Biochemist: The target is a CRM domain-containing protein from Fusobacteriota: MKLNSKQRDFLRKEAHDLDPIVRIGKDGMSHNLVESFLQAIESRELIKVKILQNSEVDKKEVAFELAEKTGSELVGIIGKTLIFYKENKDNPVVSEVLKKI

The starting antibody Fv is: VH: EVQLVQSGAEVKKPGASVKVSCKASGYTFTNDSMHWVRQAPGQGLEWIGGILPTFGVAKYRQKFQGRVTMTADTSTSTVYMELSSLRSEDTAVYYCARRNGPNFLPPTETGFAVWGQGTLVTVSS VL: DVQVTQSPSSLSASVGDRVTITCRSSQSLKDFKGRNWLSWYLHKPGKAPQLLIYEASNRASGVPDRFSGSGSGTDFTLTISSLQPEDFATYYCMQNYAPNKTFGQGTKVEIK

Predicted complex (target, then binder):
């Protein structure tokens, strides 16, 4: 699903009160991180990823890599928090409302 | 249909910089990643890096880190690759390519499905 | 970096021949969902590369069925069941599993 600007604004607004479920620490990008990301986003469709203070990763590189690796869409970067969306047609959460925008 | 059209050939001297453009048409310029690949004479294909145009986030192959910058102008659906401190071994054809990610349904052709026509950059003294 | 190595570096073949090209990765390209992040490209001088196979075994749109891909983990094969005149080109595998994408060195398929 390709997102327009109104849909992206809606997703960023919906993400405002979410807690980061996925955290990137000292180990950076790993197989386990990608797996945790996919598990989280598949049940929720919209998640935040927090880059912890002890991480040496570049947030823009990580955002690129996660989007590439998971097929999710980057919808926001706020400080060290990344916001991703991925539609799950089998278990929609936000995607039903999003399609009406 | 989706097309990627690159800027024309360039001749540069060692130590200069070159900026190659890649304009997308036939689709809405979105959060799809755009990549740059080069081929030097007699050599194979070499990935340089990629960019997510909407946020300007990029990743570069380590050997180009510090010499390459990728940017995007979403209002013109154009991505750019700038390579600085040019050397003769940077002589190559530079391609842009769009990567389809696994987020397209049904089965998405992951990999580089759409390529620009290529831009020859010649670095000579 | 993940290394991918093709074999052979070149081969000579006639129209109608069956051609097999292999690609070996220094580490597994299989993700936790069982997808193998390897793609195959055809490249002719003066033209852009063309995607043939993605995720090891899936033909890209518009690619003839004489092209097939197989393999998993570290060992992958591109097969051309009956070589056509337009198939004389250089073929590349690419791993898209690691953050840095890497191409094999290429396999040149020449007319015999």
């Amino acid at each position: 699903m390709k997102l327009n600007s109104k849909q992206r604004d809606f997703l960023r607004k919906e993400a405002h009160d979410l807690d980061p479920i996925v955290r990137i620490g000292k180990d950076g990008m790993s197989h386990n991180l990608v797996e945790s990301f996919l598990q989280a986003i598949e049940s929720r469709e919209l998640i935040k990823v927090k880059i912890l203070q002890n991480s040496e990763v570049d947030k823009k590189e990580v955002a690129f890599e996660l989007a590439e690796k998971t097929g999710s869409e980057l919808v926001g970067i706020i400080g060290k928090t990344l916001i991703f969306y991925k539609e799950n047609k089998d278990n929609p959460v936000v995607s039903e409302v999003l399609k009406k925008i | 249909e989706v097309q990627l059209v690159q800027s024309g050939a360039e001749v540069k001297k060692p130590g200069a910089s070159v900026k190659v453009s890649c304009k997308a048409s036939g689709y809405t310029f979105t959060n799809d990643s755009m990549h740059w690949v080069r081929q030097a004479p007699g050599q194979g294909l070499e990935w340089i890096g990629g960019i997510l145009p909407t946020f300007g986030v990029a990743k570069y192959r380590q050997k180009f880190q510090g010499r390459v910058t990728m940017t995007a102008d979403t209002s013109t659906s154009t991505v750019y690759m700038e390579l600085s401190s040019l050397r003769s071994e940077d002589t190559a054809v530079y391609y842009c390519a769009r990567r389809n990610g696994p987020n397209f349904l049904p089965p998405t052709e992951t990999g580089f499905a759409v390529w620009g026509q290529g831009t020859l950059v010649t670095v000579s003294s | 970096d993940v290394q991918v190595t093709q074999s052979p570096s070149s081969l000579s073949a006639s129209v109608g021949d069956r051609v097999t090209i292999t690609c070996r990765s220094s580490q597994s390209l299989k993700d936790f969902k069982g997808r193998n992040w390897l793609s195959w490209y055809l490249h002719k001088p003066g033209k852009a590369p063309q995607l043939l196979i993605y995720e090891a075994s899936n033909r890209a749109s518009g690619v003839p069925d004489r092209f097939s891909g197989s393999g998993s983990g570290t060992d992958f094969t591109l097969t051309i069941s009956s070589l056509q005149p337009e198939d004389f080109a250089t073929y590349y595998c690419m791993q898209n599993y690691a953050p840095n994408k890497t191409f094999g060195q290429g396999t040149k398929v020449e007319i015999k």

Structural biologist: All structures and binding effects here are computed, not measured.

Biochemist: Numbering sequentially along the heavy chain (HC) and light chain (LC), round one combines HC p.Ser33Tyr, HC p.Lys59His and LC p.Lys101His. What happens?

Structural biologist: Predicted binding is far weaker. Originally, HC Ser33 hydrogen-bonds to target Glu68, LC Lys101 grazes that glutamate, and HC Lys59 forms a salt bridge with target Glu65. The variant cannot be placed reliably, so its contacts are unknown. The starting design remains the baseline.

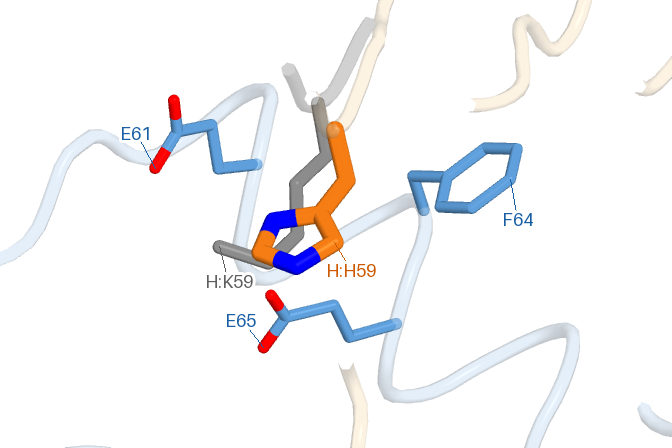
HC p.Lys59His beside target Glu61, Phe64 and Glu65, with the old side chain gray, the new one orange and target residues blue. Each close-up shows one of several predicted models, with close polar atoms joined by dashes; the discussion ignores those that don't recur across predictions.

Biochemist: What about HC p.Leu52Met, HC p.Pro102Tyr and LC p.Pro99Asn?

Structural biologist: The calculation disfavors them. The original residues rest against target Phe64, Gly71 and Glu65, respectively. Replacing two prolines might loosen the CDR3 loops, but there is no trustworthy pose to check that against.

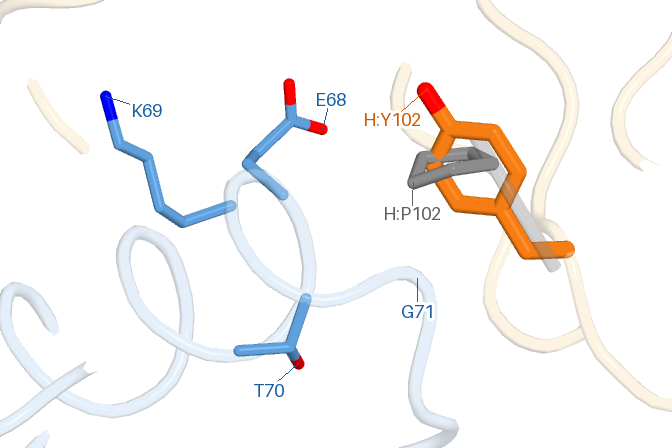
HC p.Pro102Tyr, laid onto the earlier pose, near target Glu68, Lys69, Thr70 and Gly71.

Biochemist: And HC p.Leu52Pro alone?

Structural biologist: It is predicted to destabilize the complex greatly. This CDR-H2 leucine lies against target Phe64. Proline has less reach and restricts the backbone, either of which could hurt, although the variant's placement is uncertain.

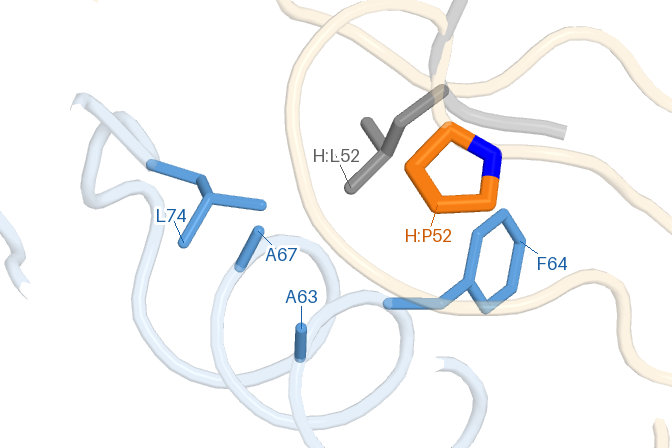
HC p.Leu52Pro, laid onto the earlier pose, near target Ala63, Phe64, Ala67 and Leu74.

Biochemist: Round four tries HC p.Leu105Met, in CDR-H3.

Structural biologist: Predicted binding is essentially unchanged, so the swap is not kept. Leucine leans on target Lys89, which methionine only brushes, while HC Val57 gains contact with target Leu74.

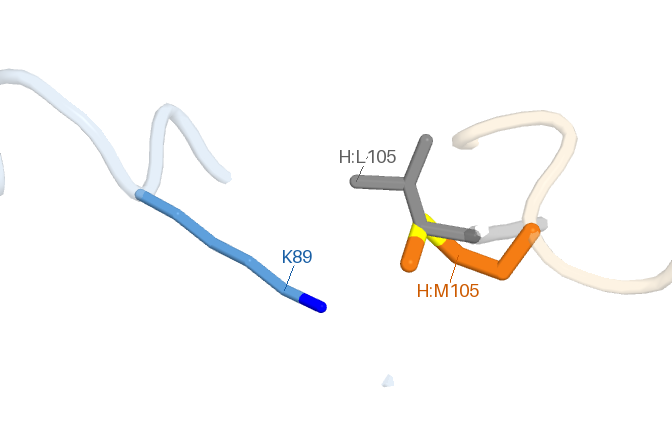
HC p.Leu105Met beside target Lys89.

Biochemist: How does HC p.Phe55Met fare, in CDR-H2?

Structural biologist: Predicted binding is far stronger, and this becomes the baseline. Phenylalanine covers the target strand from Leu74 to Ile77, and methionine keeps all of it but Ile77. Elsewhere, HC Ser33, Leu52 and Pro102 gain packing against target Glu68, Ala67 and Lys69, respectively, although salt bridges to target Glu65 and Glu42 disappear. A flexible hydrophobic chain may let the loops settle better than a rigid ring does.

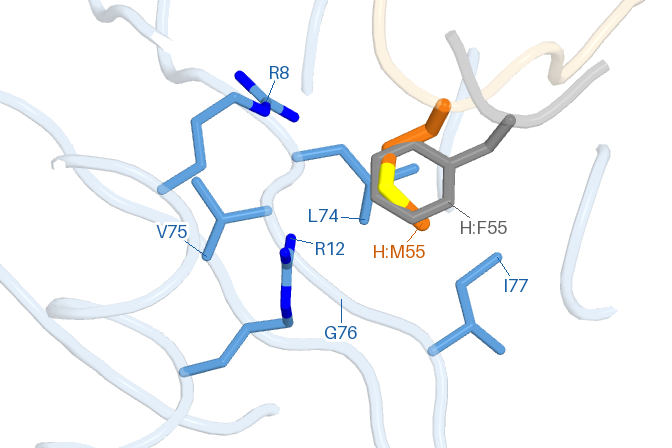
HC p.Phe55Met with target Arg8, Arg12 and Leu74 through Ile77.

Biochemist: Next come HC p.Phe29Ile, p.Asn31Thr and p.Ser33Leu, all in CDR-H1.

Structural biologist: Together they weaken predicted binding. HC Ile29 loses a faint contact with target Leu3, and HC Thr31 lacks asparagine's hydrogen bonds to the target backbone at Gly71 and Ser72. HC Leu33 touches target Phe64 and Glu68 but cannot hydrogen-bond to the carboxylate as serine does. The pose also shifts, and no single swap can be blamed.

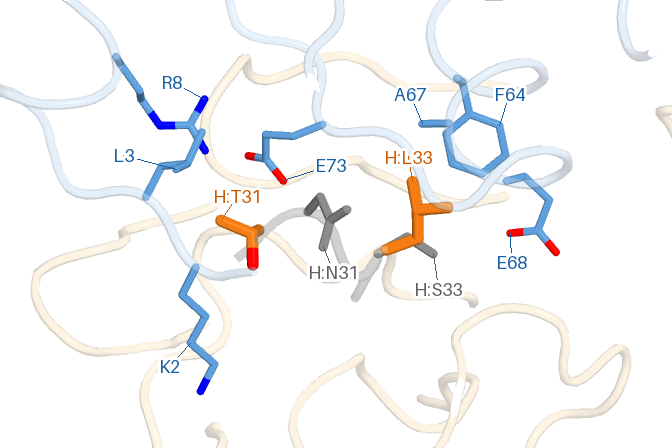
HC p.Asn31Thr and p.Ser33Leu amid target residues including Phe64, Ala67, Glu68 and Glu73.

Biochemist: What do HC p.Thr30Ser, HC p.Leu105Tyr and LC p.Lys33Arg do?

Structural biologist: They are predicted to stabilize the complex, and all three join the baseline. In CDR-L1, LC Lys33 only skims target Leu38, whereas arginine lies against it and forms salt bridges with target Glu35 and Glu42. Its broad, positive guanidinium group plausibly suits that acidic helix. HC Tyr105 makes fuller contact with target Asp90, while HC Ser30 gives up packing against target Lys2. The credit belongs to the combination.

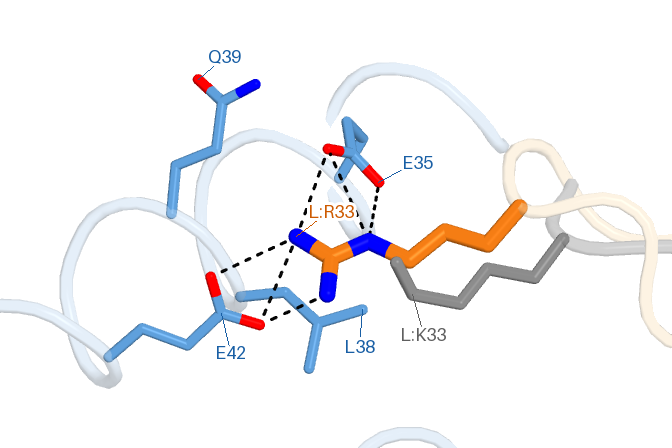
LC p.Lys33Arg with target Glu35, Leu38, Gln39 and Glu42.

Biochemist: Round eight is HC p.Asn31Arg.

Structural biologist: The calculation has no real preference, so asparagine stays. Arginine still touches target Gly71 and Glu73 but loses the hydrogen bond to the Gly71 backbone. A new bond from the HC Phe29 backbone to target Arg8 may compensate.

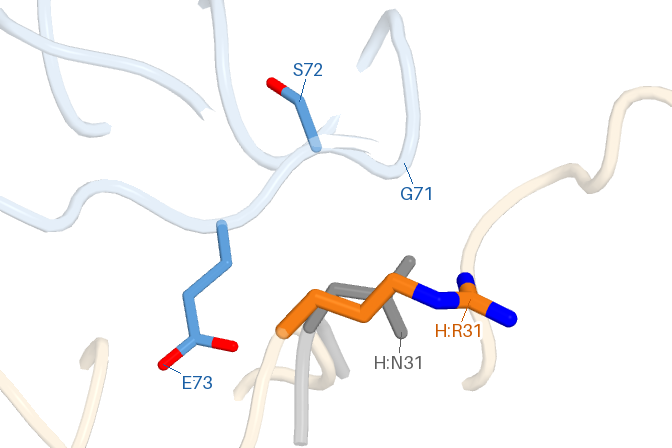
HC p.Asn31Arg beside target Gly71, Ser72 and Glu73.

Biochemist: And HC p.Pro102His, in CDR-H3?

Structural biologist: Binding is predicted to be weaker. Both residues sit against target Lys69, Thr70 and Gly71, but with histidine the binder's backbone no longer hydrogen-bonds to target Lys86. LC Arg33 also loses its salt bridge to target Glu35, suggesting that the disturbance spreads.

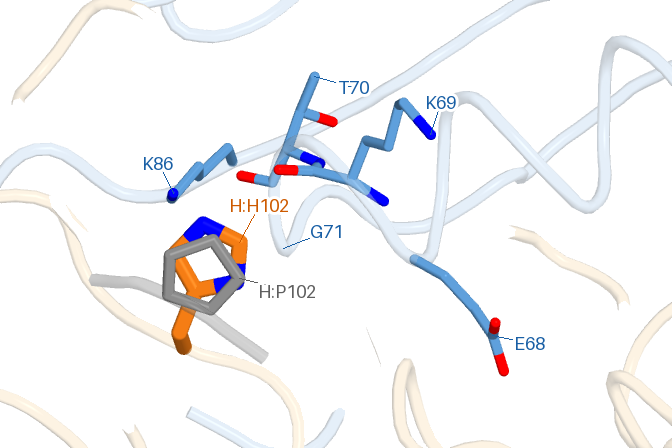
HC p.Pro102His with target Glu68 through Gly71, and Lys86.

Biochemist: What comes of HC p.Gly101Phe, LC p.Phe32Val and LC p.Pro99Lys?

Structural biologist: That set is disfavored by the calculation. HC Phe101 adds packing around target Ala67 and Glu68, and LC Val32 keeps contact with target His31 and Glu35. However, LC Lys99 loses proline's fit against target Phe64 and Glu65, and the hydrogen bond from HC Asn31 to target Gly71 goes, as does the salt bridge from HC Lys59 to target Glu61. The added packing apparently cannot offset these losses.

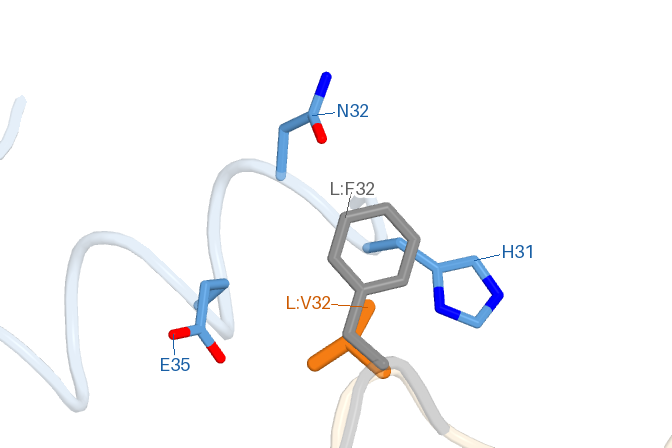
LC p.Phe32Val beside target His31, Asn32 and Glu35.

Biochemist: Round eleven combines HC p.Thr28Arg, p.Ser33Lys and p.Arg99Lys.

Structural biologist: Predicted binding weakens sharply. HC Arg28 trades packing for a backbone hydrogen bond to target Lys2. Both lysines touch target Glu68, and HC Lys99 forms a salt bridge with it, but the hydrogen bonds from HC Ser33 to its side chain and HC Arg99 to its backbone vanish. Hydrogen-bond geometry may matter more here than extra positive charge.

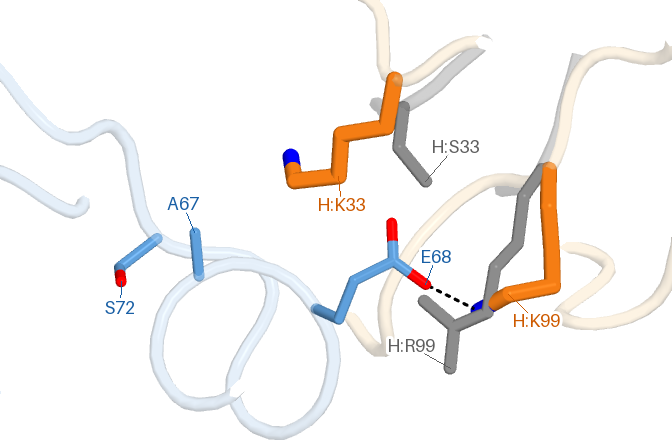
HC p.Ser33Lys and p.Arg99Lys with target Ala67, Glu68 and Ser72.

Biochemist: How about HC p.Ser30Thr, LC p.Arg33Asn and LC p.Pro99Val?

Structural biologist: The calculation strongly disfavors them. HC Thr30 makes no lasting contact, and LC Val99 preserves proline's contacts with target Phe64 and Glu65. Short, neutral LC Asn33 loses the salt bridges to target Glu35 and Glu42, a plausible cause, though this round does not isolate it.

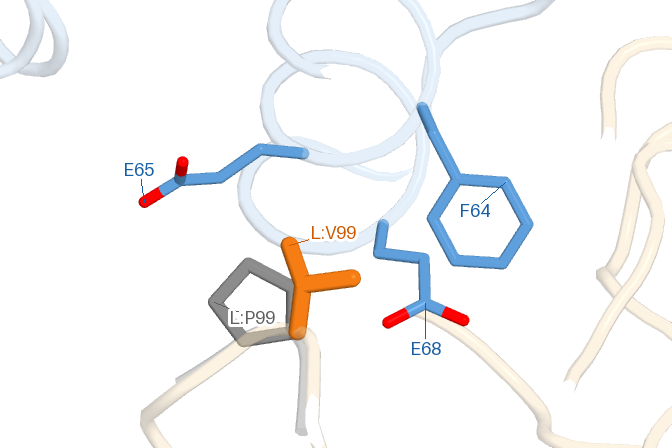
LC p.Pro99Val beside target Phe64, Glu65 and Glu68.

Biochemist: Then HC p.His35Phe with LC p.Arg33Val and LC p.Arg35Gly?

Structural biologist: They are predicted to destabilize the complex severely. HC Phe35 meets target Phe64 but cannot supply histidine's hydrogen bond to target Glu68. Neither new LC residue holds a steady contact, so the salt bridges to the acidic helix go again, and the pose shifts. Losing polar anchors on both chains may explain the result.

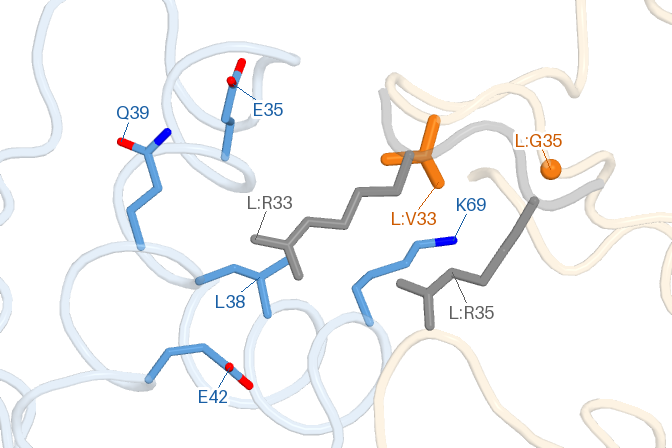
LC p.Arg33Val and p.Arg35Gly with target Glu35, Leu38, Gln39, Glu42 and Lys69.

Biochemist: What happens with HC p.Pro102Leu, LC p.Phe32Met and LC p.Trp37Phe?

Structural biologist: Predicted binding stays about level, and the baseline stands. HC Leu102 covers less of the target than proline, resting only on Thr70, yet keeps its backbone hydrogen bond to target Lys86. That may be why it is tolerated where histidine is not. LC Met32 retains target His31 and Glu35, and LC Phe37 loses only a marginal contact with target Lys69.

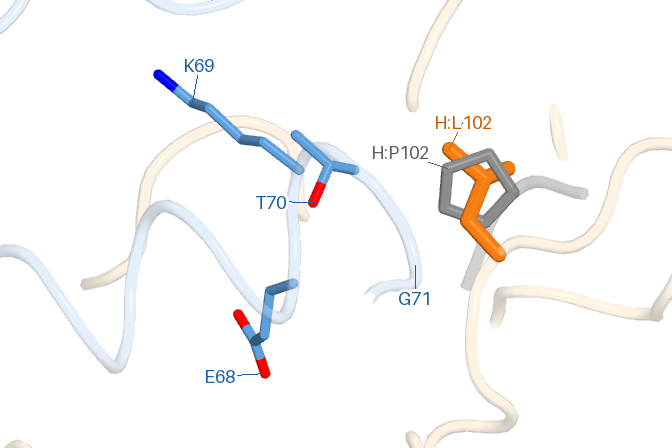
HC p.Pro102Leu near target Glu68, Lys69, Thr70 and Gly71.

Biochemist: And HC p.Leu52Ile?

Structural biologist: Predicted binding is far weaker. Leucine now nestles among target Phe64, Ala67 and Leu74, while isoleucine reaches only Phe64. The two are equal in size, so branching closer to the backbone probably spoils the fit, despite contacts gained by HC Asn31 and Val57.

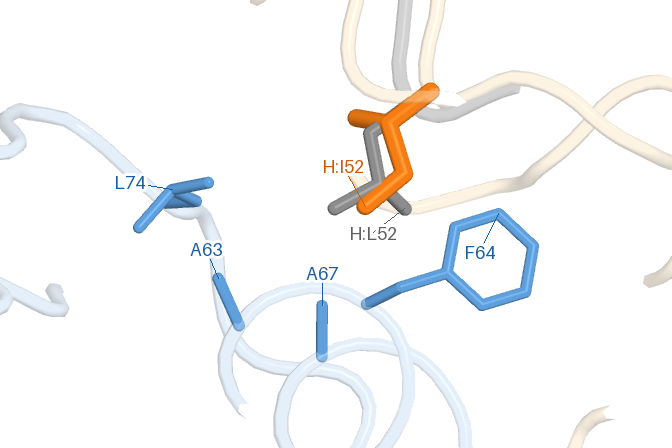
HC p.Leu52Ile with target Ala63, Phe64, Ala67 and Leu74.

Biochemist: Which design comes out best overall?

Structural biologist: The baseline from round seven, carrying HC p.Thr30Ser, HC p.Phe55Met, HC p.Leu105Tyr and LC p.Lys33Arg. Its predicted binding is far stronger than the starting design's, and its interface is modelled with confidence.

Its sequence is: VH: EVQLVQSGAEVKKPGASVKVSCKASGYTFSNDSMHWVRQAPGQGLEWIGGILPTMGVAKYRQKFQGRVTMTADTSTSTVYMELSSLRSEDTAVYYCARRNGPNFYPPTETGFAVWGQGTLVTVSS VL: DVQVTQSPSSLSASVGDRVTITCRSSQSLKDFRGRNWLSWYLHKPGKAPQLLIYEASNRASGVPDRFSGSGSGTDFTLTISSLQPEDFATYYCMQNYAPNKTFGQGTKVEIK

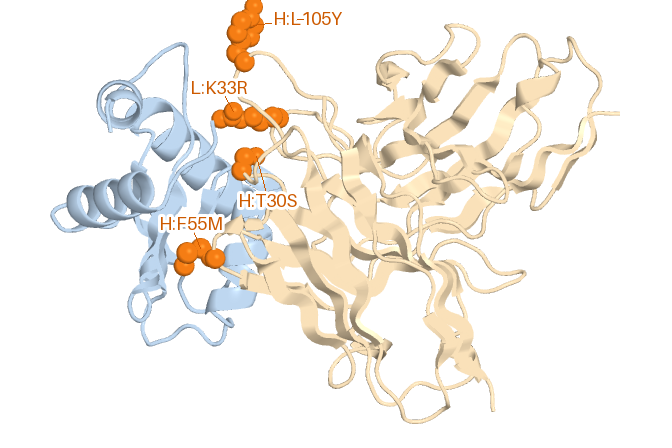
The whole final complex, with the target pale blue, the binder pale orange and side chains that differ from the start as orange spheres.

Biochemist: So what does this target want from a binder?

Structural biologist: The predictions favor well-shaped hydrophobic side chains in CDR-H2: HC Leu52 against target Phe64, Ala67 and Leu74, and methionine over phenylalanine at HC 55, along the target strand. Single swaps support both preferences.

Combined swaps suggest keeping the hydrogen bonds from HC Ser33, His35 and Arg99 to target Glu68, and placing arginine at LC 33 to span target Glu35 and Glu42. At HC 102, the predictions favor a residue such as proline that preserves the backbone bond to target Lys86. HC 31 and HC 105 appear more forgiving.

The calculation disfavors proline or isoleucine at HC 52 and histidine at HC 102, along with combinations that put bulky residues at HC 33 or short, neutral ones at LC 33.